The target was a bacterial mRNA interferase toxin of the RelE/StbE family, from a type II toxin-antitoxin system.

Target sequence: MRTIERSSTFKRDYKHTKANPQHRSDLDALVMKILAALVADQTLPASNRDHALSGQWTGNRECHIKPDLLLVYRKLDHNILRLVRLGSHSELFS

Starting nanobody: QVQLVESGGGLVQAEGSLRLSCLVSGDFKYVLSLGWYRQAPGKQREFVARISSDGSTEYADSVRGRFTISKDNSKKTLYLQMGSLQPEDTAVYYCRLSKLTSYWGQGTQVTVSS

All structures and changes in binding described here were predicted by computation, and none was measured.

The first variant, R50F/S52M in CDR2 (numbered sequentially along each chain), ranked lower than the starting baseline. The binder's Arg50 had rested against target Met1 and hydrogen-bonded to its backbone, while Ser52 only grazed it. Phenylalanine cannot supply that bond, but the variant had no reliable pose to show what changed.

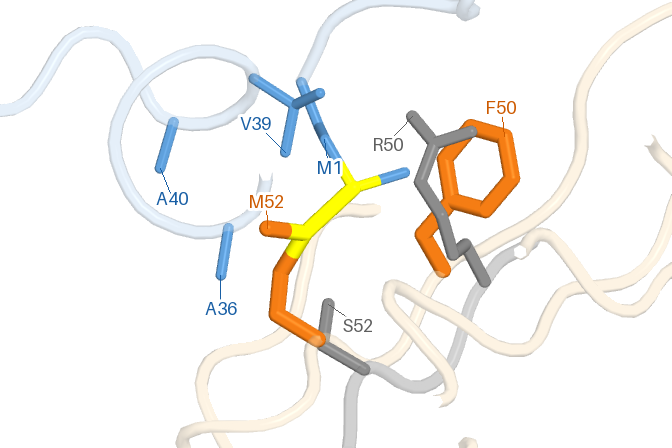
R50F/S52M near target Met1, Ala36 and Val39, with old side chains gray, new ones orange and target residues blue. Only one of the repeated predictions is pictured each time, with dashes for its possible hydrogen bonds; the discussion ignores those that don't recur across predictions.

Y30S/L100F was predicted to be harmful. In the baseline, Tyr30 of CDR1 covered target Asp28, Ala29 and Met32, and Leu100 of CDR3 lay against target Arg6 and Tyr14. The variant could not be placed confidently, leaving lost packing at 30 and crowding at 100 as possible causes.

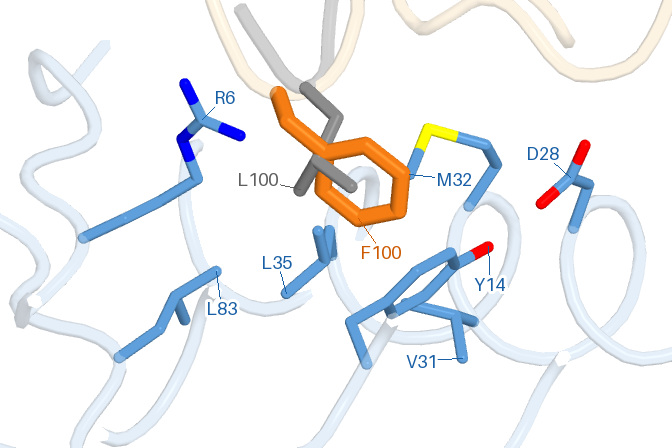
L100F near target Arg6 and Tyr14.

With L32V/R50A, predicted affinity increased greatly. In CDR1, Leu32 had touched target Met32 and Ala36, whereas Val32 nestled among Ile4, Met32, Leu35 and Val39. Binder Ala50 gave up arginine's hydrogen bond but still met target Met1, and binder Ser52 gained a hydrogen bond to the target's Ala36 backbone. The two smaller side chains may together have let the nanobody settle onto this hydrophobic surface. This variant became the baseline.

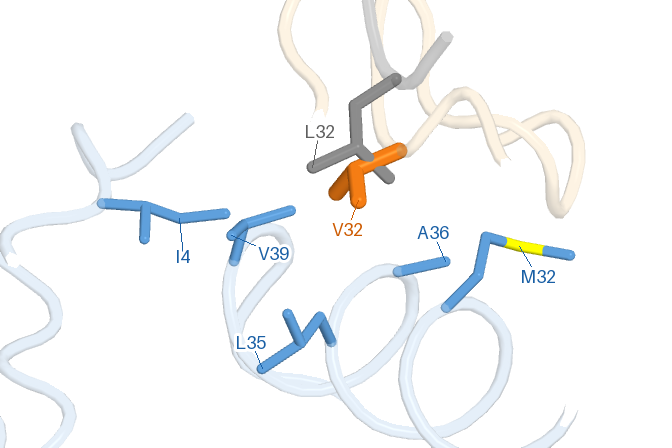
L32V among target Ile4, Met32, Leu35 and Val39.

S56L/K99G came out far behind in the prediction. At CDR2 position 56, leucine replaced a hydrogen bond to target Gln42 with simple packing, probably a poor exchange beside a polar amide. Binder position 99 remained marginal to target Ile4, and the Ser52 bond disappeared.

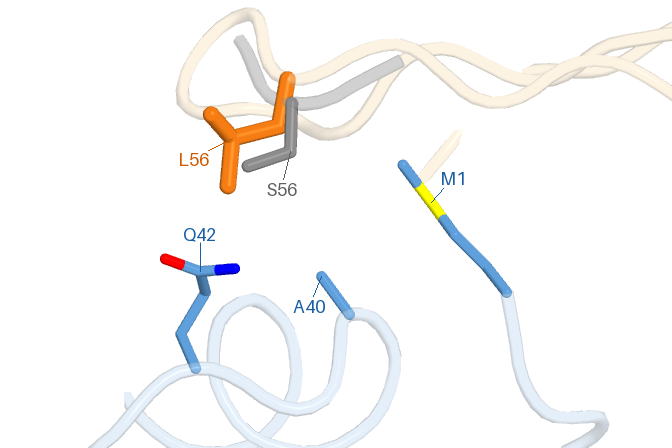
S56L near target Ala40 and Gln42.

Predicted affinity decreased with Y30H/D54R. The binder's His30 kept tyrosine's partners, and Arg54 in CDR2 leaned on target Ala36, which aspartate had only brushed. However, Ser52 lost its bond to that same alanine, which may have outweighed the added packing.

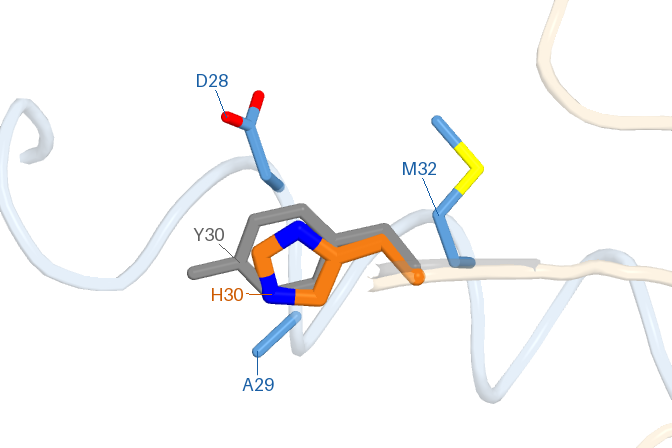
Y30H beside target Asp28, Ala29 and Met32.

The single mutation S53L ranked far lower. This CDR2 serine had scarcely reached target Met32 and Ala36. In the variant, binder Leu53 and Val32 both pressed on Ala36, and the Ser52 bond broke. Extra bulk apparently disturbed the geometry that the neighboring serine needed.

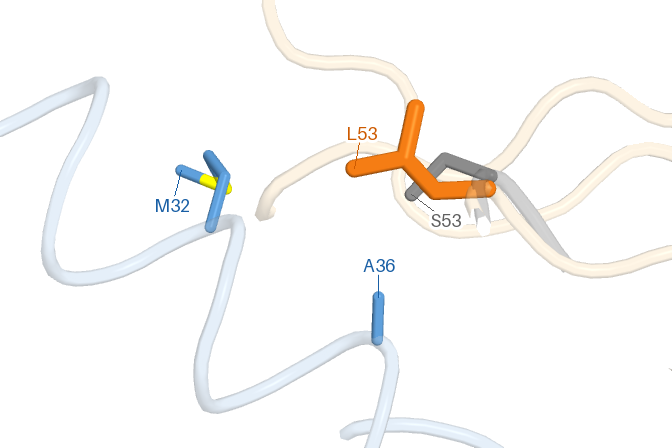
S53L beside target Met32 and Ala36.

S33D/R96N was predicted to be very harmful. Ser33 in CDR1 and Arg96 in CDR3 had made only glancing contact with target Met1 and Thr3, respectively. Such light contacts did not explain the loss, and no dependable pose emerged.

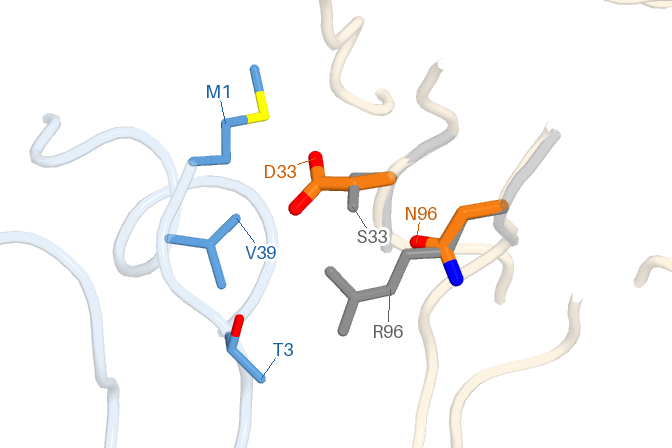
S33D/R96N laid onto the earlier design's pose, near target Met1, Thr3 and Val39.

S52G came out behind in the prediction. Glycine removed the binder hydroxyl that bonded to target Ala36, along with most of this position's contact with target Met1. A new hydrogen bond from binder Asp54 to target Gln42 evidently did not compensate, suggesting that the serine itself was useful.

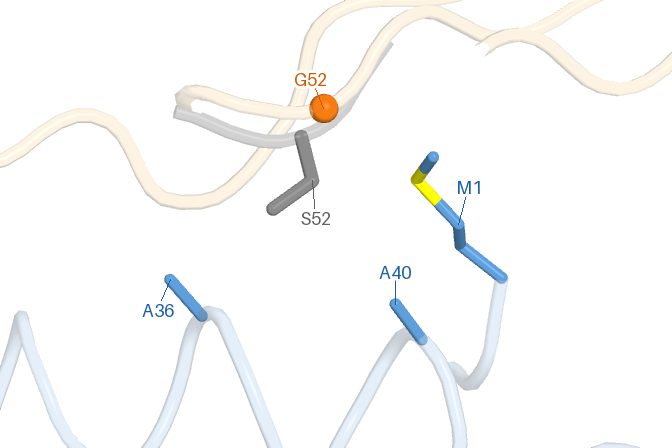
S52G near target Met1, Ala36 and Ala40.

For A50R/T101E, predicted affinity decreased sharply. Binder Ala50 had sat against target Met1, while Thr101 in CDR3 hardly reached target Arg6. Restoring the long arginine may have crowded the target's N-terminus, but the pose was uncertain and the glutamate's effect could not be separated.

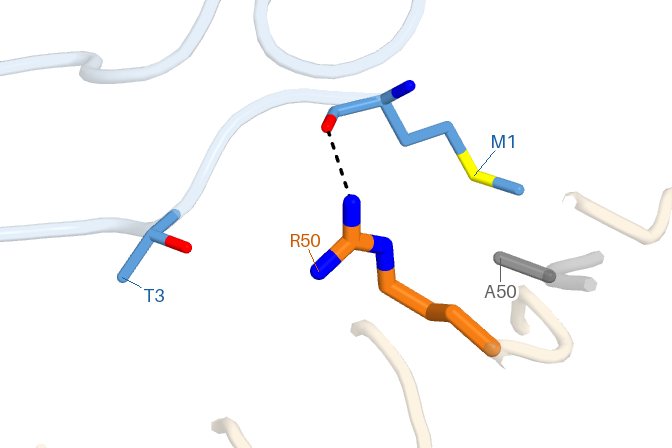
A50R near target Met1 and Thr3.

V32L/K99I ranked far below the baseline. It replaced the binder valine that fitted among target Ile4, Met32, Leu35 and Val39, and a lysine that skimmed Ile4. Leucine might have been too long for that patch, although there was no trustworthy pose in which to check either mutation.

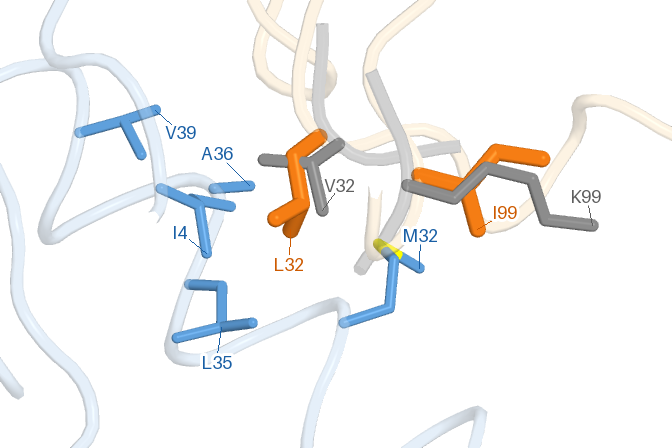
V32L/K99I laid onto the earlier design's pose, near target Ile4, Met32, Leu35 and Val39.

S52F/L100Y was predicted to do substantial harm. Binder Ser52 had engaged target Met1 and Ala36, and binder Leu100 had packed against target Arg6 and Tyr14, its backbone hydrogen-bonding to Arg6. The variant's placement was unresolved, but phenylalanine lacks serine's hydroxyl, and either ring may have been too bulky.

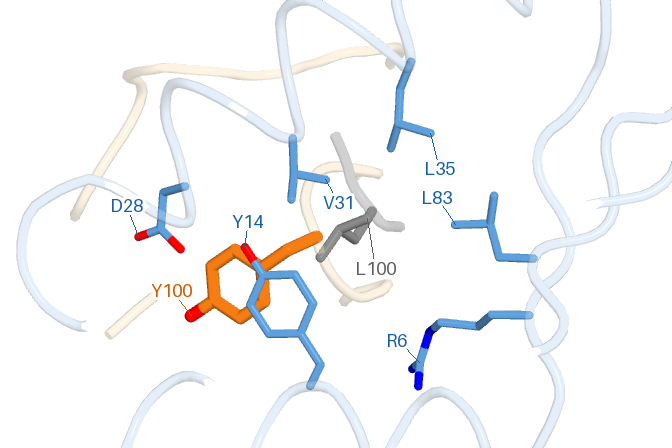
L100Y near target Arg6, Tyr14 and Leu83.

S53Y/L100P fell far behind in the prediction. Binder Tyr53 reached target Met32, but the Ser52 bond was lost. Binder Pro100 met target Ile4 in place of Arg6 and Tyr14, and the backbone bond to Arg6 vanished. Proline restricts the backbone and has no amide hydrogen, so it may have reshaped CDR3.

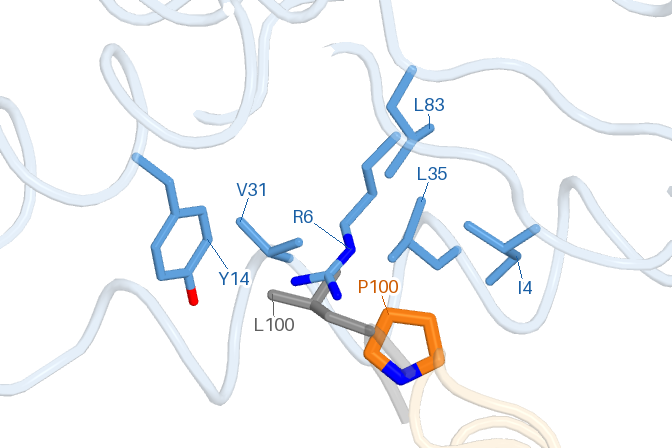
L100P near target Ile4, Arg6 and Tyr14.

K29R/T101D was predicted to be helpful. Where binder Thr101 had merely brushed target Arg6, the negatively charged Asp101 formed a salt bridge. Neither lysine nor arginine at CDR1 position 29 held a steady target contact, so the bridge was the likelier explanation, though it was not tested alone. Both mutations entered the baseline.

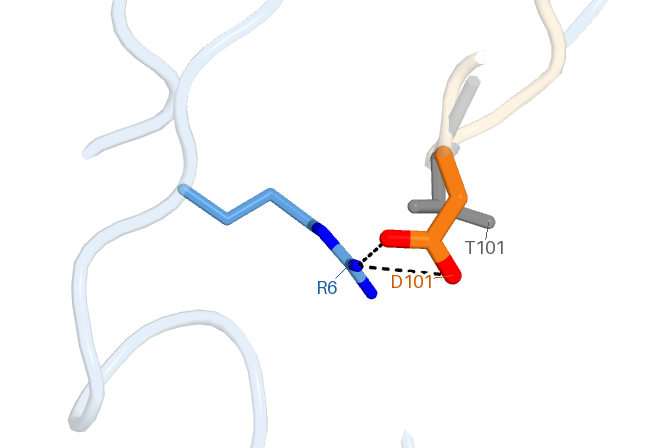
T101D beside target Arg6.

Y30L/S33Y ranked lower than this new baseline. Binder Tyr33 gained contact with target Met1 and Val39 and a hydrogen bond to the Arg2 backbone. Against that, binder Leu30 lost target Ala29, Val32 lost target Met32, and Ser52 lost its bond. The new contacts seemingly came at the expense of more valuable ones.

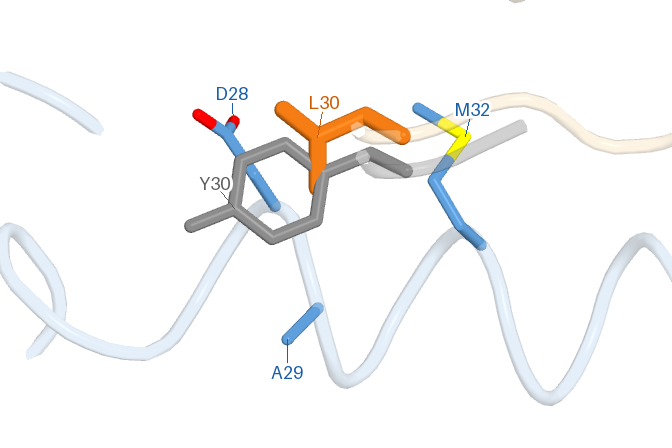
Y30L beside target Asp28, Ala29 and Met32.

With K99H, predicted affinity decreased greatly. The CDR3 lysine had barely met target Ile4, whereas histidine lay against target Met32. That added contact did not account for the result; lysine's charge or its influence on the loop may have mattered.

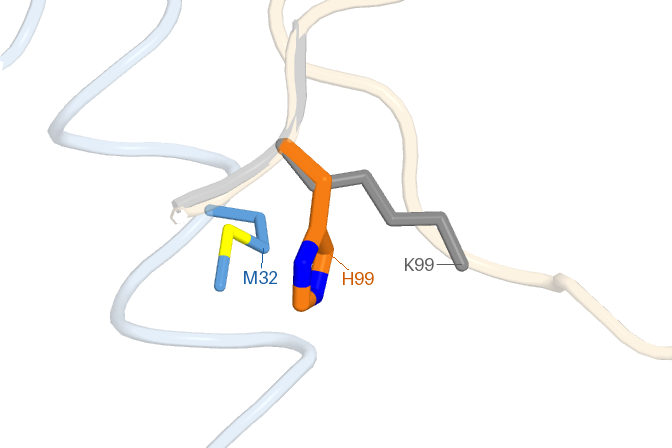
K99H beside target Met32.

V32L/D54T came out far behind in the prediction. Binder Leu32 kept valine's partners and added target Ala36, while Thr54 only skimmed target Gln42. Binder Ala50 lost contact with target Met1, and the Ser52 bond broke. As with the earlier changes at 32, this was consistent with leucine holding CDR2 out of position, though Thr54 may have contributed.

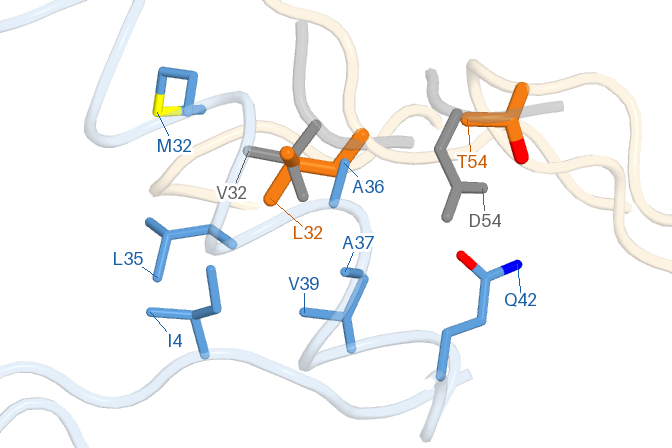
V32L/D54T near target Ile4, Met32, Ala36 and Gln42.

S98Q ranked higher and was carried forward. Ser98 in CDR3 had made no lasting target contact. The longer glutamine lay along target Thr3 and Ile4 and hydrogen-bonded to the backbones of Arg2 and Ile4. Its amide can both donate and accept hydrogen bonds, which probably suited the backbone along this strand. Binder Asp54 also settled against target Ala36.

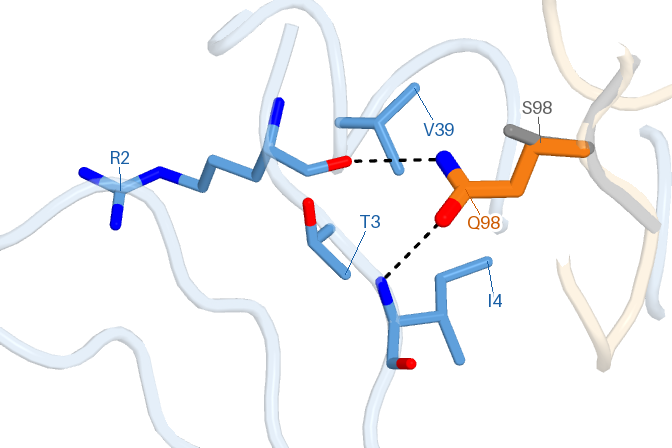
S98Q beside target Arg2, Thr3 and Ile4.

The best design overall carried K29R/L32V/R50A/S98Q/T101D, had a confidently modelled interface, and ranked far higher than the start.

Final sequence: QVQLVESGGGLVQAEGSLRLSCLVSGDFRYVVSLGWYRQAPGKQREFVAAISSDGSTEYADSVRGRFTISKDNSKKTLYLQMGSLQPEDTAVYYCRLQKLDSYWGQGTQVTVSS

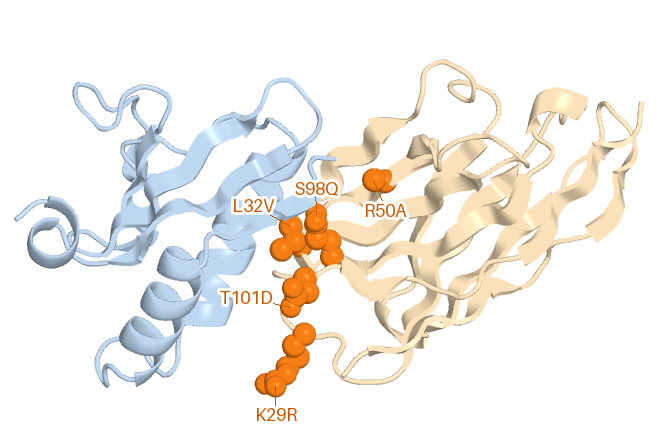
The whole final complex, with the target pale blue, the binder pale orange and side chains that differ from the start as orange spheres.

Against the target's helical face, the predictions favored a broad tyrosine at binder position 30, covering target Asp28, Ala29 and Met32, and a compact hydrophobic valine at 32, fitting among target Ile4, Met32, Leu35 and Val39. In CDR2 they favored small residues: Ala50 against target Met1, Ser52 bonded to the target's Ala36 backbone, and Ser53 beside it. Binder Glu58, which was never varied, bonded to the backbone of target Met1.

Along the target's N-terminal strand, the preferred CDR3 offered an amide at 98 for backbone hydrogen bonds, leucine at 100 against target Arg6 and nearby Tyr14, and a short acidic side chain at 101 to pair with Arg6. It retained Arg96, bonded to target Thr3, and Lys99.

The predictions argued against bulky residues at binder positions 50, 52 and 53, leucine at 32, histidine at 99, and aromatics or proline at 100, although most of these were tried only in pairs. Added packing was often not enough, and every variant seen to lose the Ser52 hydrogen bond ranked lower, whatever contacts it gained.